Mutating a minibinder against a DUF317 protein

The target is a DUF317 domain-containing protein from Streptomycetaceae.

Target sequence: MNWASWTTCGVFAGSGGVRTEEAGVVNGDLTVHTTWSDGQAEVAVQYSGASDWFTMAGSPVPCPSEEASRSFHQRVVEAVRTGGGSAVPVPHAVERDGAPAVE

Starting minibinder, the initial reference for comparison: SVPMRMRFEMESGIVPNIEIVMPVDGYGEEIERFAREIERIIKKYNSPEGIEKFMRAQQKAAEKFARENGVTVTGSIRPIPKGENQ

The two are predicted to dock like this:
Amino acid sequence: MNWASWTTCGVFAGSGGVRTEEAGVVNGDLTVHTTWSDGQAEVAVQYSGASDWFTMAGSPVPCPSEEASRSFHQRVVEAVRTGGGSAVPVPHAVERDGAPAVE
Amino acid sequence: SVPMRMRFEMESGIVPNIEIVMPVDGYGEEIERFAREIERIIKKYNSPEGIEKFMRAQQKAAEKFARENGVTVTGSIRPIPKGENQ
């Protein structure tokens, strides 16, 4: 029953913002939250200081370990900083043997 | 920049770990104040029922610190590893 969560505060979305399921594209000073459990990572964002969480588009994604979820979270933070209406980055687990790509 | 890590233990069975990514120097007093605030929050919500309140309060403190100092703050929470085959 392993789980972990990762939260990065102070992330300013790049031009074009971040795509979410509930609120469309969000911009500004965001808090990024990744939860890992059951081999999956799910990403939510929140306007810093607010109460509502929005699911970042493209999550949950497969994520085989706690260590992988830390790396994935860091790549999510970078995607948020890039903006451009980004969704969660594609997991690297599909680079071999033709596993189906997500996105 | 150089990450600084602060690790705490809670009776609720979680291990909060906080990492601050910032410029190389300069934040000693602010970091000490932030660490004391995190310790206060841990003591206030140190129970299994308090985990959500701890996460919310810790996040608010981290957001304030990040905004005031122009840095990012990354926190992680995971279960305490019990029975590490010891």
């Amino acid at each position: 029953m392993n789980w972990a969560s990762w939260t990065t505060c102070g992330v300013f979305a790049g031009s074009g913002g971040v795509r979410t399921e509930e609120a469309g594209v969000v911009n500004g000073d965001l808090t990024v939250h990744t939860t890992w459990s059951d081999g999956q990572a799910e990403v939510a964002v929140q306007y810093s200081g607010a109460s509502d969480w929005f699911t970042m588009a493209g999550s949950p994604v497969p994520c085989p370990s706690e260590e992988a979820s830390r790396s994935f979270h860091q790549r999510v933070v970078e995607a948020v900083r890039t903006g451009g209406g980004s969704a969660v980055p594609v997991p690297h687990a599909v680079e071999r043997d033709g596993a189906p790509a997500v996105e | 920049s150089v990450p600084m890590r602060m690790r705490f233990e809670m009776e609720s069975g979680i291990v909060p770990n906080i990492e601050i990514v910032m410029p190389v120097d300069g934040y000693g007093e602010e970091i000490e104040r932030f660490a004391r605030e995190i310790e206060r929050i841990i003591k206030k919500y140190n129970s299994p029922e308090g985990i959500e309140k701890f996460m919310r309060a810790q996040q608010k403190a981290a957001e304030k610190f990040a905004r005031e100092n122009g840095v990012t703050v990354t926190g992680s929470i995971r279960p305490i590893p019990k029975g590490e085959n010891q």

All structures and binding effects described here are computed predictions, not measurements.

The first mutant, M55K/R56K, ranks far worse than the reference. Both positions lie in the binder's second helix, where M55 grazes target S5 and H33 and R56 has no consistent partner. The mutant cannot be placed reliably on the target, so its contacts are unknown. A charge in place of methionine may be unwelcome here, but either mutation could be responsible.

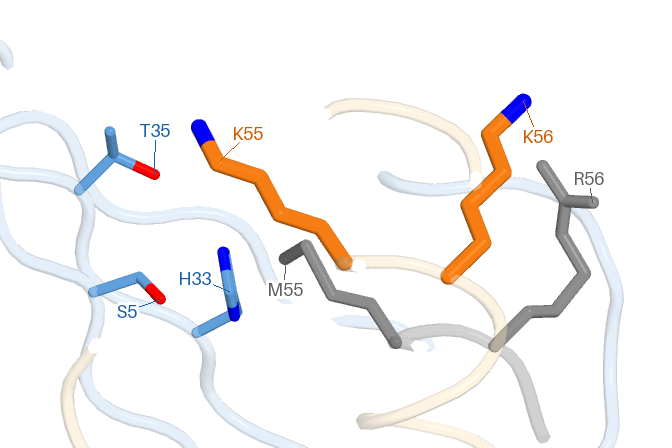
M55K/R56K near target S5, H33 and T35, with old side chains in gray, new ones in orange and target residues in blue. Dashes in these pictures mark polar contacts in a single prediction; some don't hold up in repeat predictions, and the text doesn't count them.

A66N, further along that helix, is a much poorer predicted binder. The alanine rests against target C9, and with asparagine no dependable binding mode emerges. This spot probably suits a small nonpolar group better than a larger amide that needs hydrogen-bond partners.

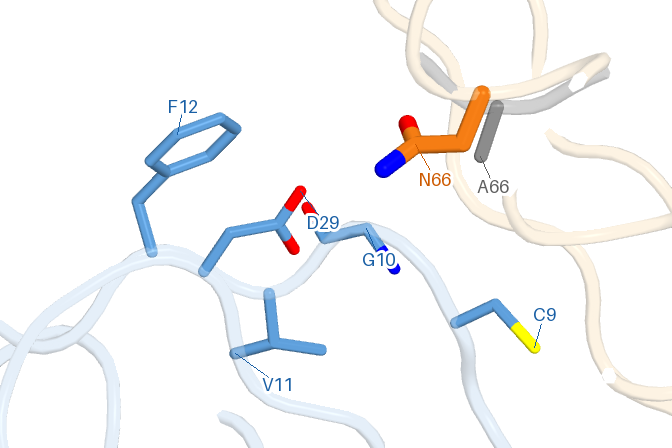
A66N overlaid on the reference pose, beside target C9, G10 and V11.

Q59N/A66I brings a large predicted loss. In the reference, Q59 reaches from the second helix to lie against target T31 and W53 and hydrogen bond with target Q46. The mutant's placement is uncertain. Asparagine keeps the amide but may be too short to reach, while isoleucine may be too bulky beside target C9.

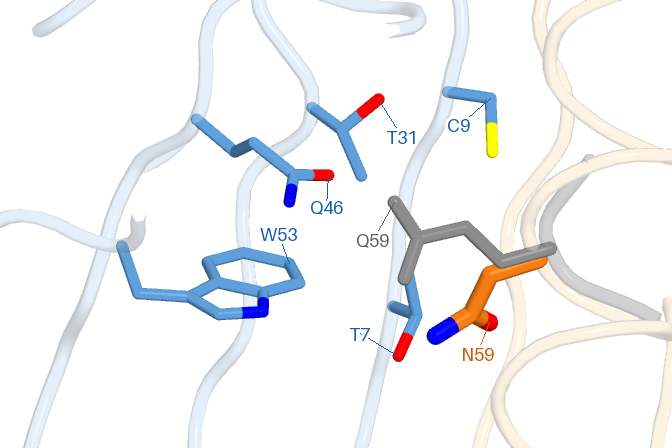
Q59N overlaid on the reference pose, with target T31, Q46 and W53.

With P79V, predicted affinity is far lower. P79, in the binder's third strand, sits against target W3, and the valine version yields no trustworthy complex. Since both residues are nonpolar, the likely difference is proline's ring, which can stack on tryptophan and also restrains the backbone.

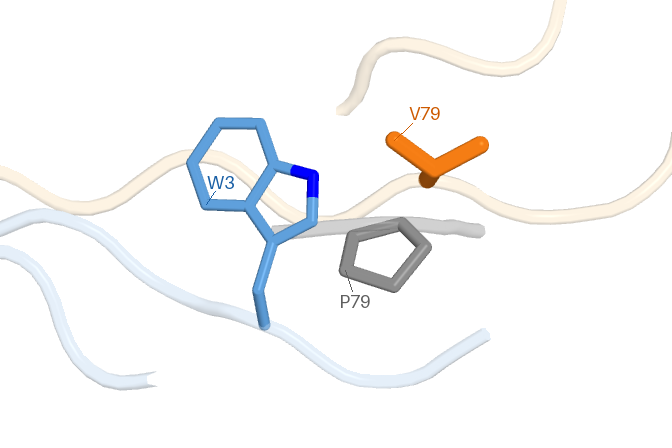
P79V beside target W3.

P81K is a better predicted binder and becomes the reference. This proline, in the loop after the third strand, makes no lasting contact with the target, whereas lysine forms a salt bridge with target E66. Pairing a long, positive side chain with that acidic residue plausibly accounts for the gain.

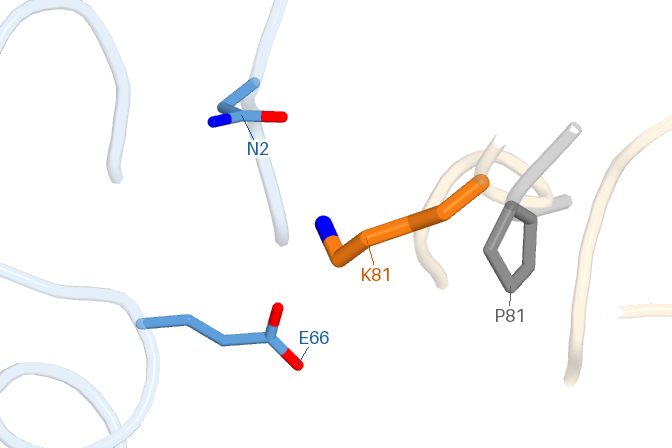
P81K with target N2 and E66.

A62M/V73F is expected to be a much weaker binder. The binder's A62 leans on target C9 from the second helix, while its V73, in the third strand, shares a backbone hydrogen bond with the same cysteine. No reliable arrangement is found for the mutant. The larger side chains may crowd this meeting of helix, strand and target, though their effects cannot be separated.

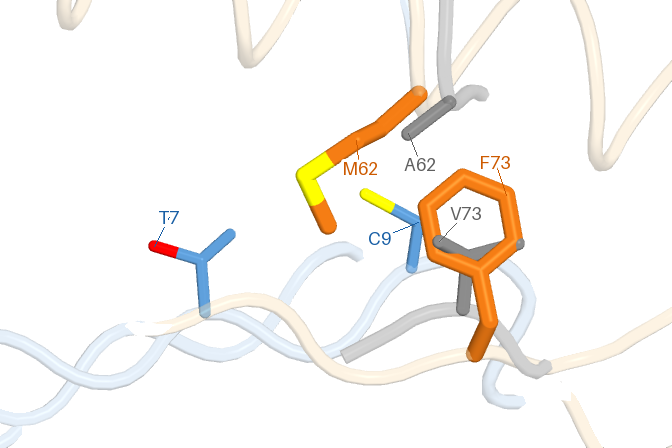
A62M/V73F near target T7 and C9.

The double charge reversal R5E/R78E ranks worse. In the binder's first strand, R5 sits near the similarly charged target R70, and its replacement finds no regular partner. In the third strand, R78 lightly touches target W3, A4 and E66, and glutamate there puts a negative charge near target E66. That new repulsion may outweigh any relief at binder position 5.

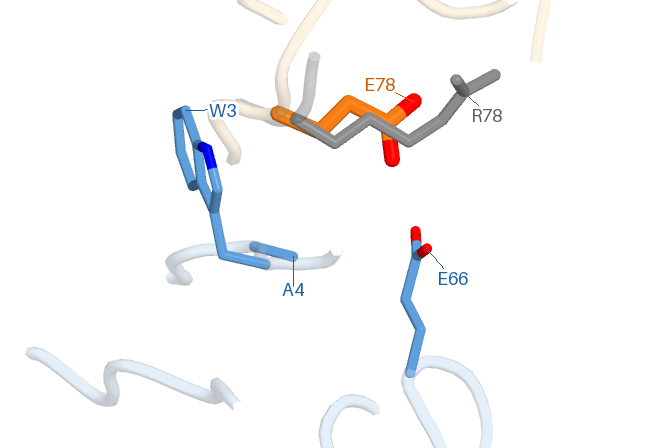
R78E with target W3, A4 and E66.

P16V/I77V gives a large predicted gain, and both mutations are carried forward. Position 16, in the binder's second strand, has no persistent target contact before or after. In the third strand, V77 does what isoleucine did, resting on target W3 and bonding backbone to backbone with target S5. The close approach of binder R5 to target R70 disappears, but the contacts otherwise explain little. One possibility is that valine makes the second strand more regular, since it supplies the backbone NH that proline lacks.

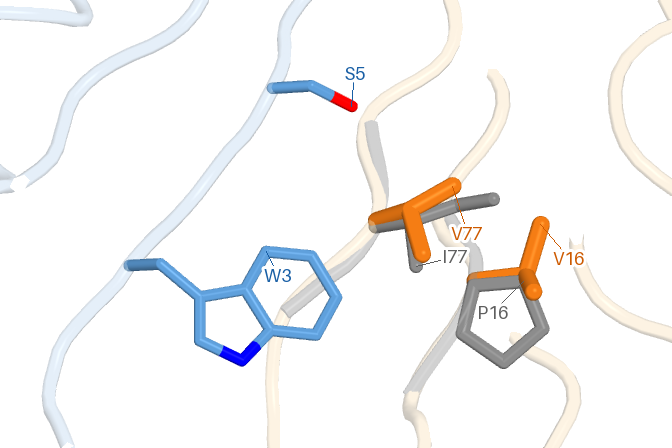
P16V/I77V with target W3 and S5.

Against this new reference, A66V/K81A is a far poorer predicted binder. Valine presses on target C9, where the binder's A66 only brushed target C9 and G10. Meanwhile, alanine at 81 gives up the salt bridge to target E66. Binder A62 also comes off target C9, and binder T72 off target T8 and G10. Valine may be wedging its neighbors away, with the missing charge pair adding to the cost.

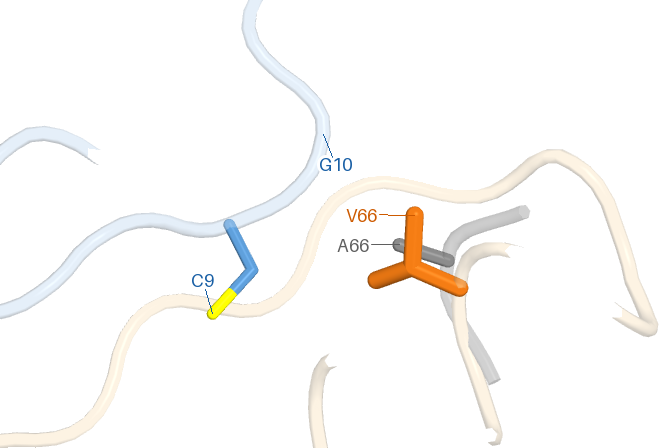
A66V beside target C9 and G10.

Predicted affinity is much lower for E84K. Neither side chain, in the loop at the binder's tail, engages the target consistently. Elsewhere, binder A62 loses target C9 and binder T72 loses target T8, but the contacts do not reveal why reversing this charge has such an effect.

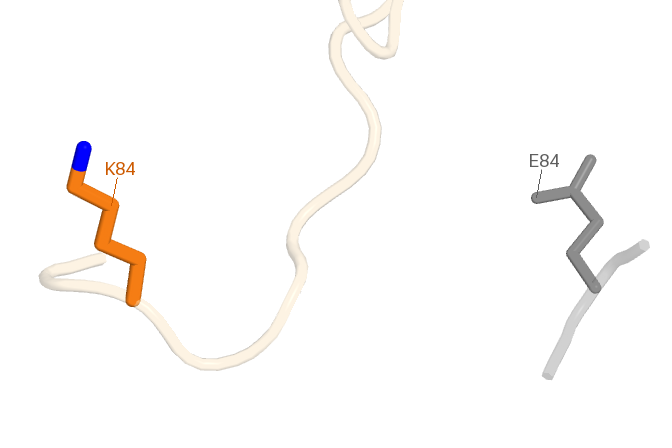
E84K, with the old binder overlaid on the new pose and no target residue near enough to draw.

M55G/P79D ranks far worse. It replaces the methionine that skims target S5 and H33 and the proline that lies on target W3, and the resulting complex is too uncertain to read. Glycine tends to destabilize helices, and aspartate is a poor match for a tryptophan face. Given P79V, losing the proline could be enough by itself.

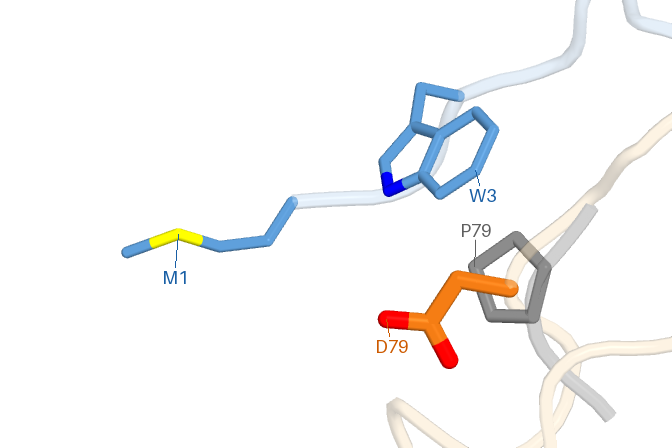
P79D near target M1 and W3.

G50E/G75A is expected to be a stronger binder and takes over as the reference. Binder loop position 50 has no stable target contact with either residue. Position 75, in the third strand, keeps its backbone hydrogen bond to target T7, and binder A66 now settles against target C9. Replacing flexible glycines may help the binder hold its shape, but neither mutation is tested alone.

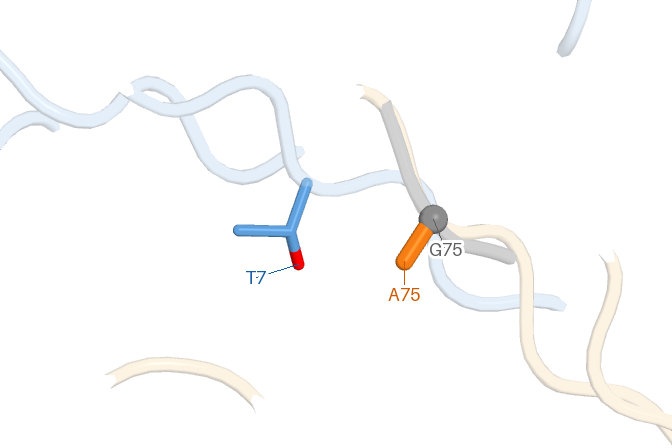
G75A beside target T7.

A62N/T74H comes with a predicted loss. Asparagine only grazes target C9, which alanine sat firmly against. In the third strand, histidine retains threonine's hydrogen bond to target T8 and also leans on that residue, yet binder T72 loses touch with target G10 and V11. A looser fit around target C9 to V11 seems to cost more than histidine adds.

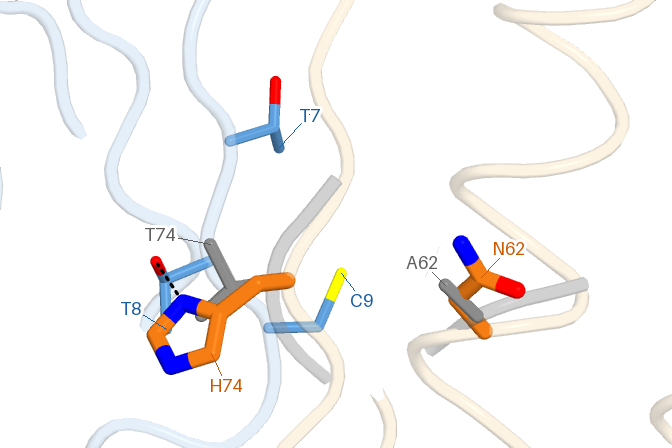
A62N/T74H with target T7, T8 and C9.

R78N/K81G is a much poorer predicted binder. In the reference, both basic residues form salt bridges with target E66, and the arginine also lies against target A4. Their neutral replacements cannot form salt bridges, and the mutant has no well-defined position on the target. Together with P81K and R5E/R78E, this suggests that target E66 favors positive partners.

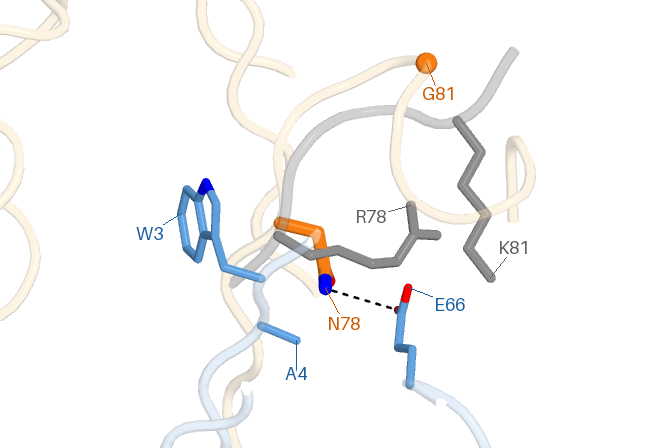
R78N/K81G near target W3, A4 and E66.

For I14Y/E63R, predicted affinity is lower. Tyrosine in the second strand touches target W3, as isoleucine did. In the second helix, arginine stays against target C9 and S48 but trades glutamate's hydrogen bonds, to target T31 and the backbone of target G49, for one to target Q46. Binder Q59 leaves target T31, Q46 and W53 to contact and hydrogen bond with target T7. This rearranged polar network may explain the loss, although tyrosine could contribute.

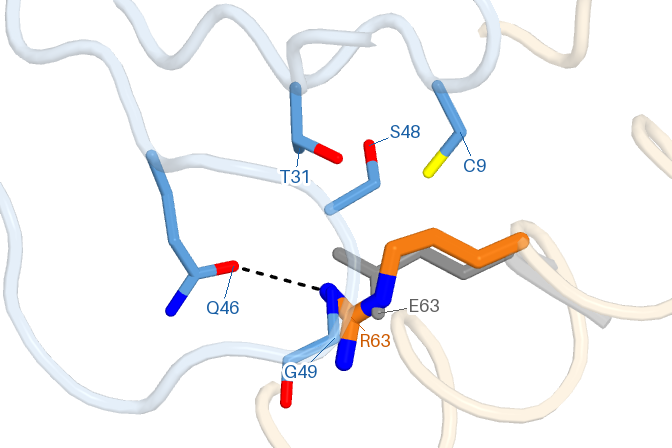
E63R among target C9, T31, Q46, S48 and G49.

Q59Y ranks worse than the reference. Tyrosine abandons glutamine's partners, target T31, Q46 and W53, to hydrogen bond with target S5 and H33 and rest on target T7 and H33. Binder A62 also loses target C9, and binder T72 loses target V11. The ring's new interactions apparently do not make up for those that are lost.

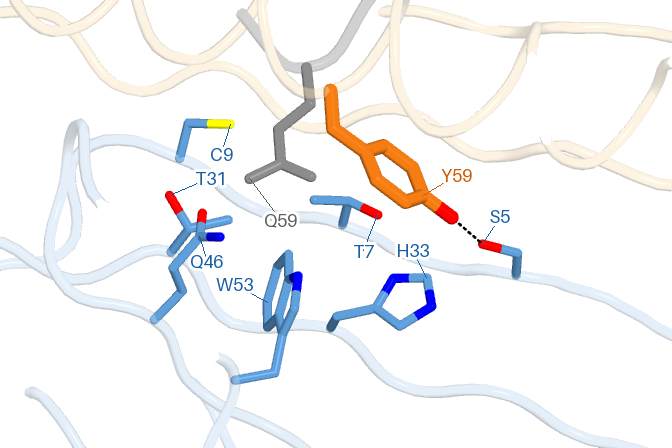
Q59Y with target S5, T7, T31, H33, Q46 and W53.

The best design overall is P16V/G50E/G75A/I77V/P81K, a far better predicted binder than the start, with a confidently modelled interface.

Final sequence: SVPMRMRFEMESGIVVNIEIVMPVDGYGEEIERFAREIERIIKKYNSPEEIEKFMRAQQKAAEKFARENGVTVTASVRPIKKGENQ

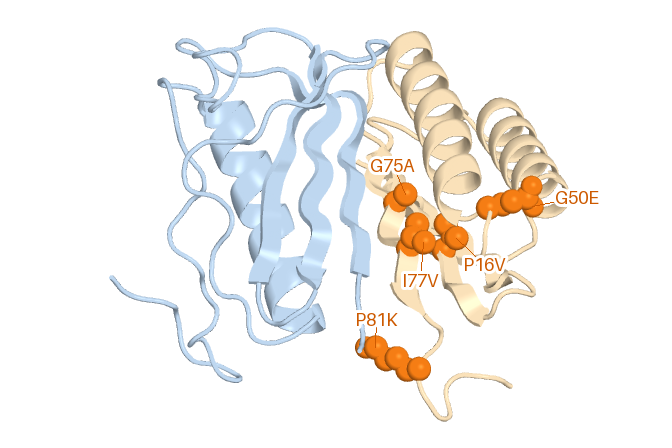
The final complex, with the target in pale blue, the binder in pale orange and side chains that differ from the start as orange spheres.

The predictions favor a binder that pairs a strand with the target's own, here through backbone hydrogen bonds from binder V73, A75 and V77 to target C9, T7 and S5. Alongside them, binder T74 hydrogen bonds to target T8, binder S76 meets target W6, and binder T72 covers target T8, G10 and V11. Target W3 is best served by nonpolar partners, the binder's I14, V77 and P79, with valine a poor substitute for that proline. Target E66 favors positive side chains at binder positions 78 and 81.

On the binder's second helix, the preferred residues are small alanines at 62 and 66 against target C9, glutamine at 59 for target T31, Q46 and W53, and glutamate at 63 for target T31 and G49. Valine at binder position 16 and the replacement of glycines at 50 and 75 may support the fold, though each comes from a double mutant. The predictions argue against larger side chains around target C9, disturbing the hydrogen bonds of binder Q59 and E63, and removing positive charge near target E66. They also disfavor lysine at binder position 84 and, less certainly, replacing binder M55.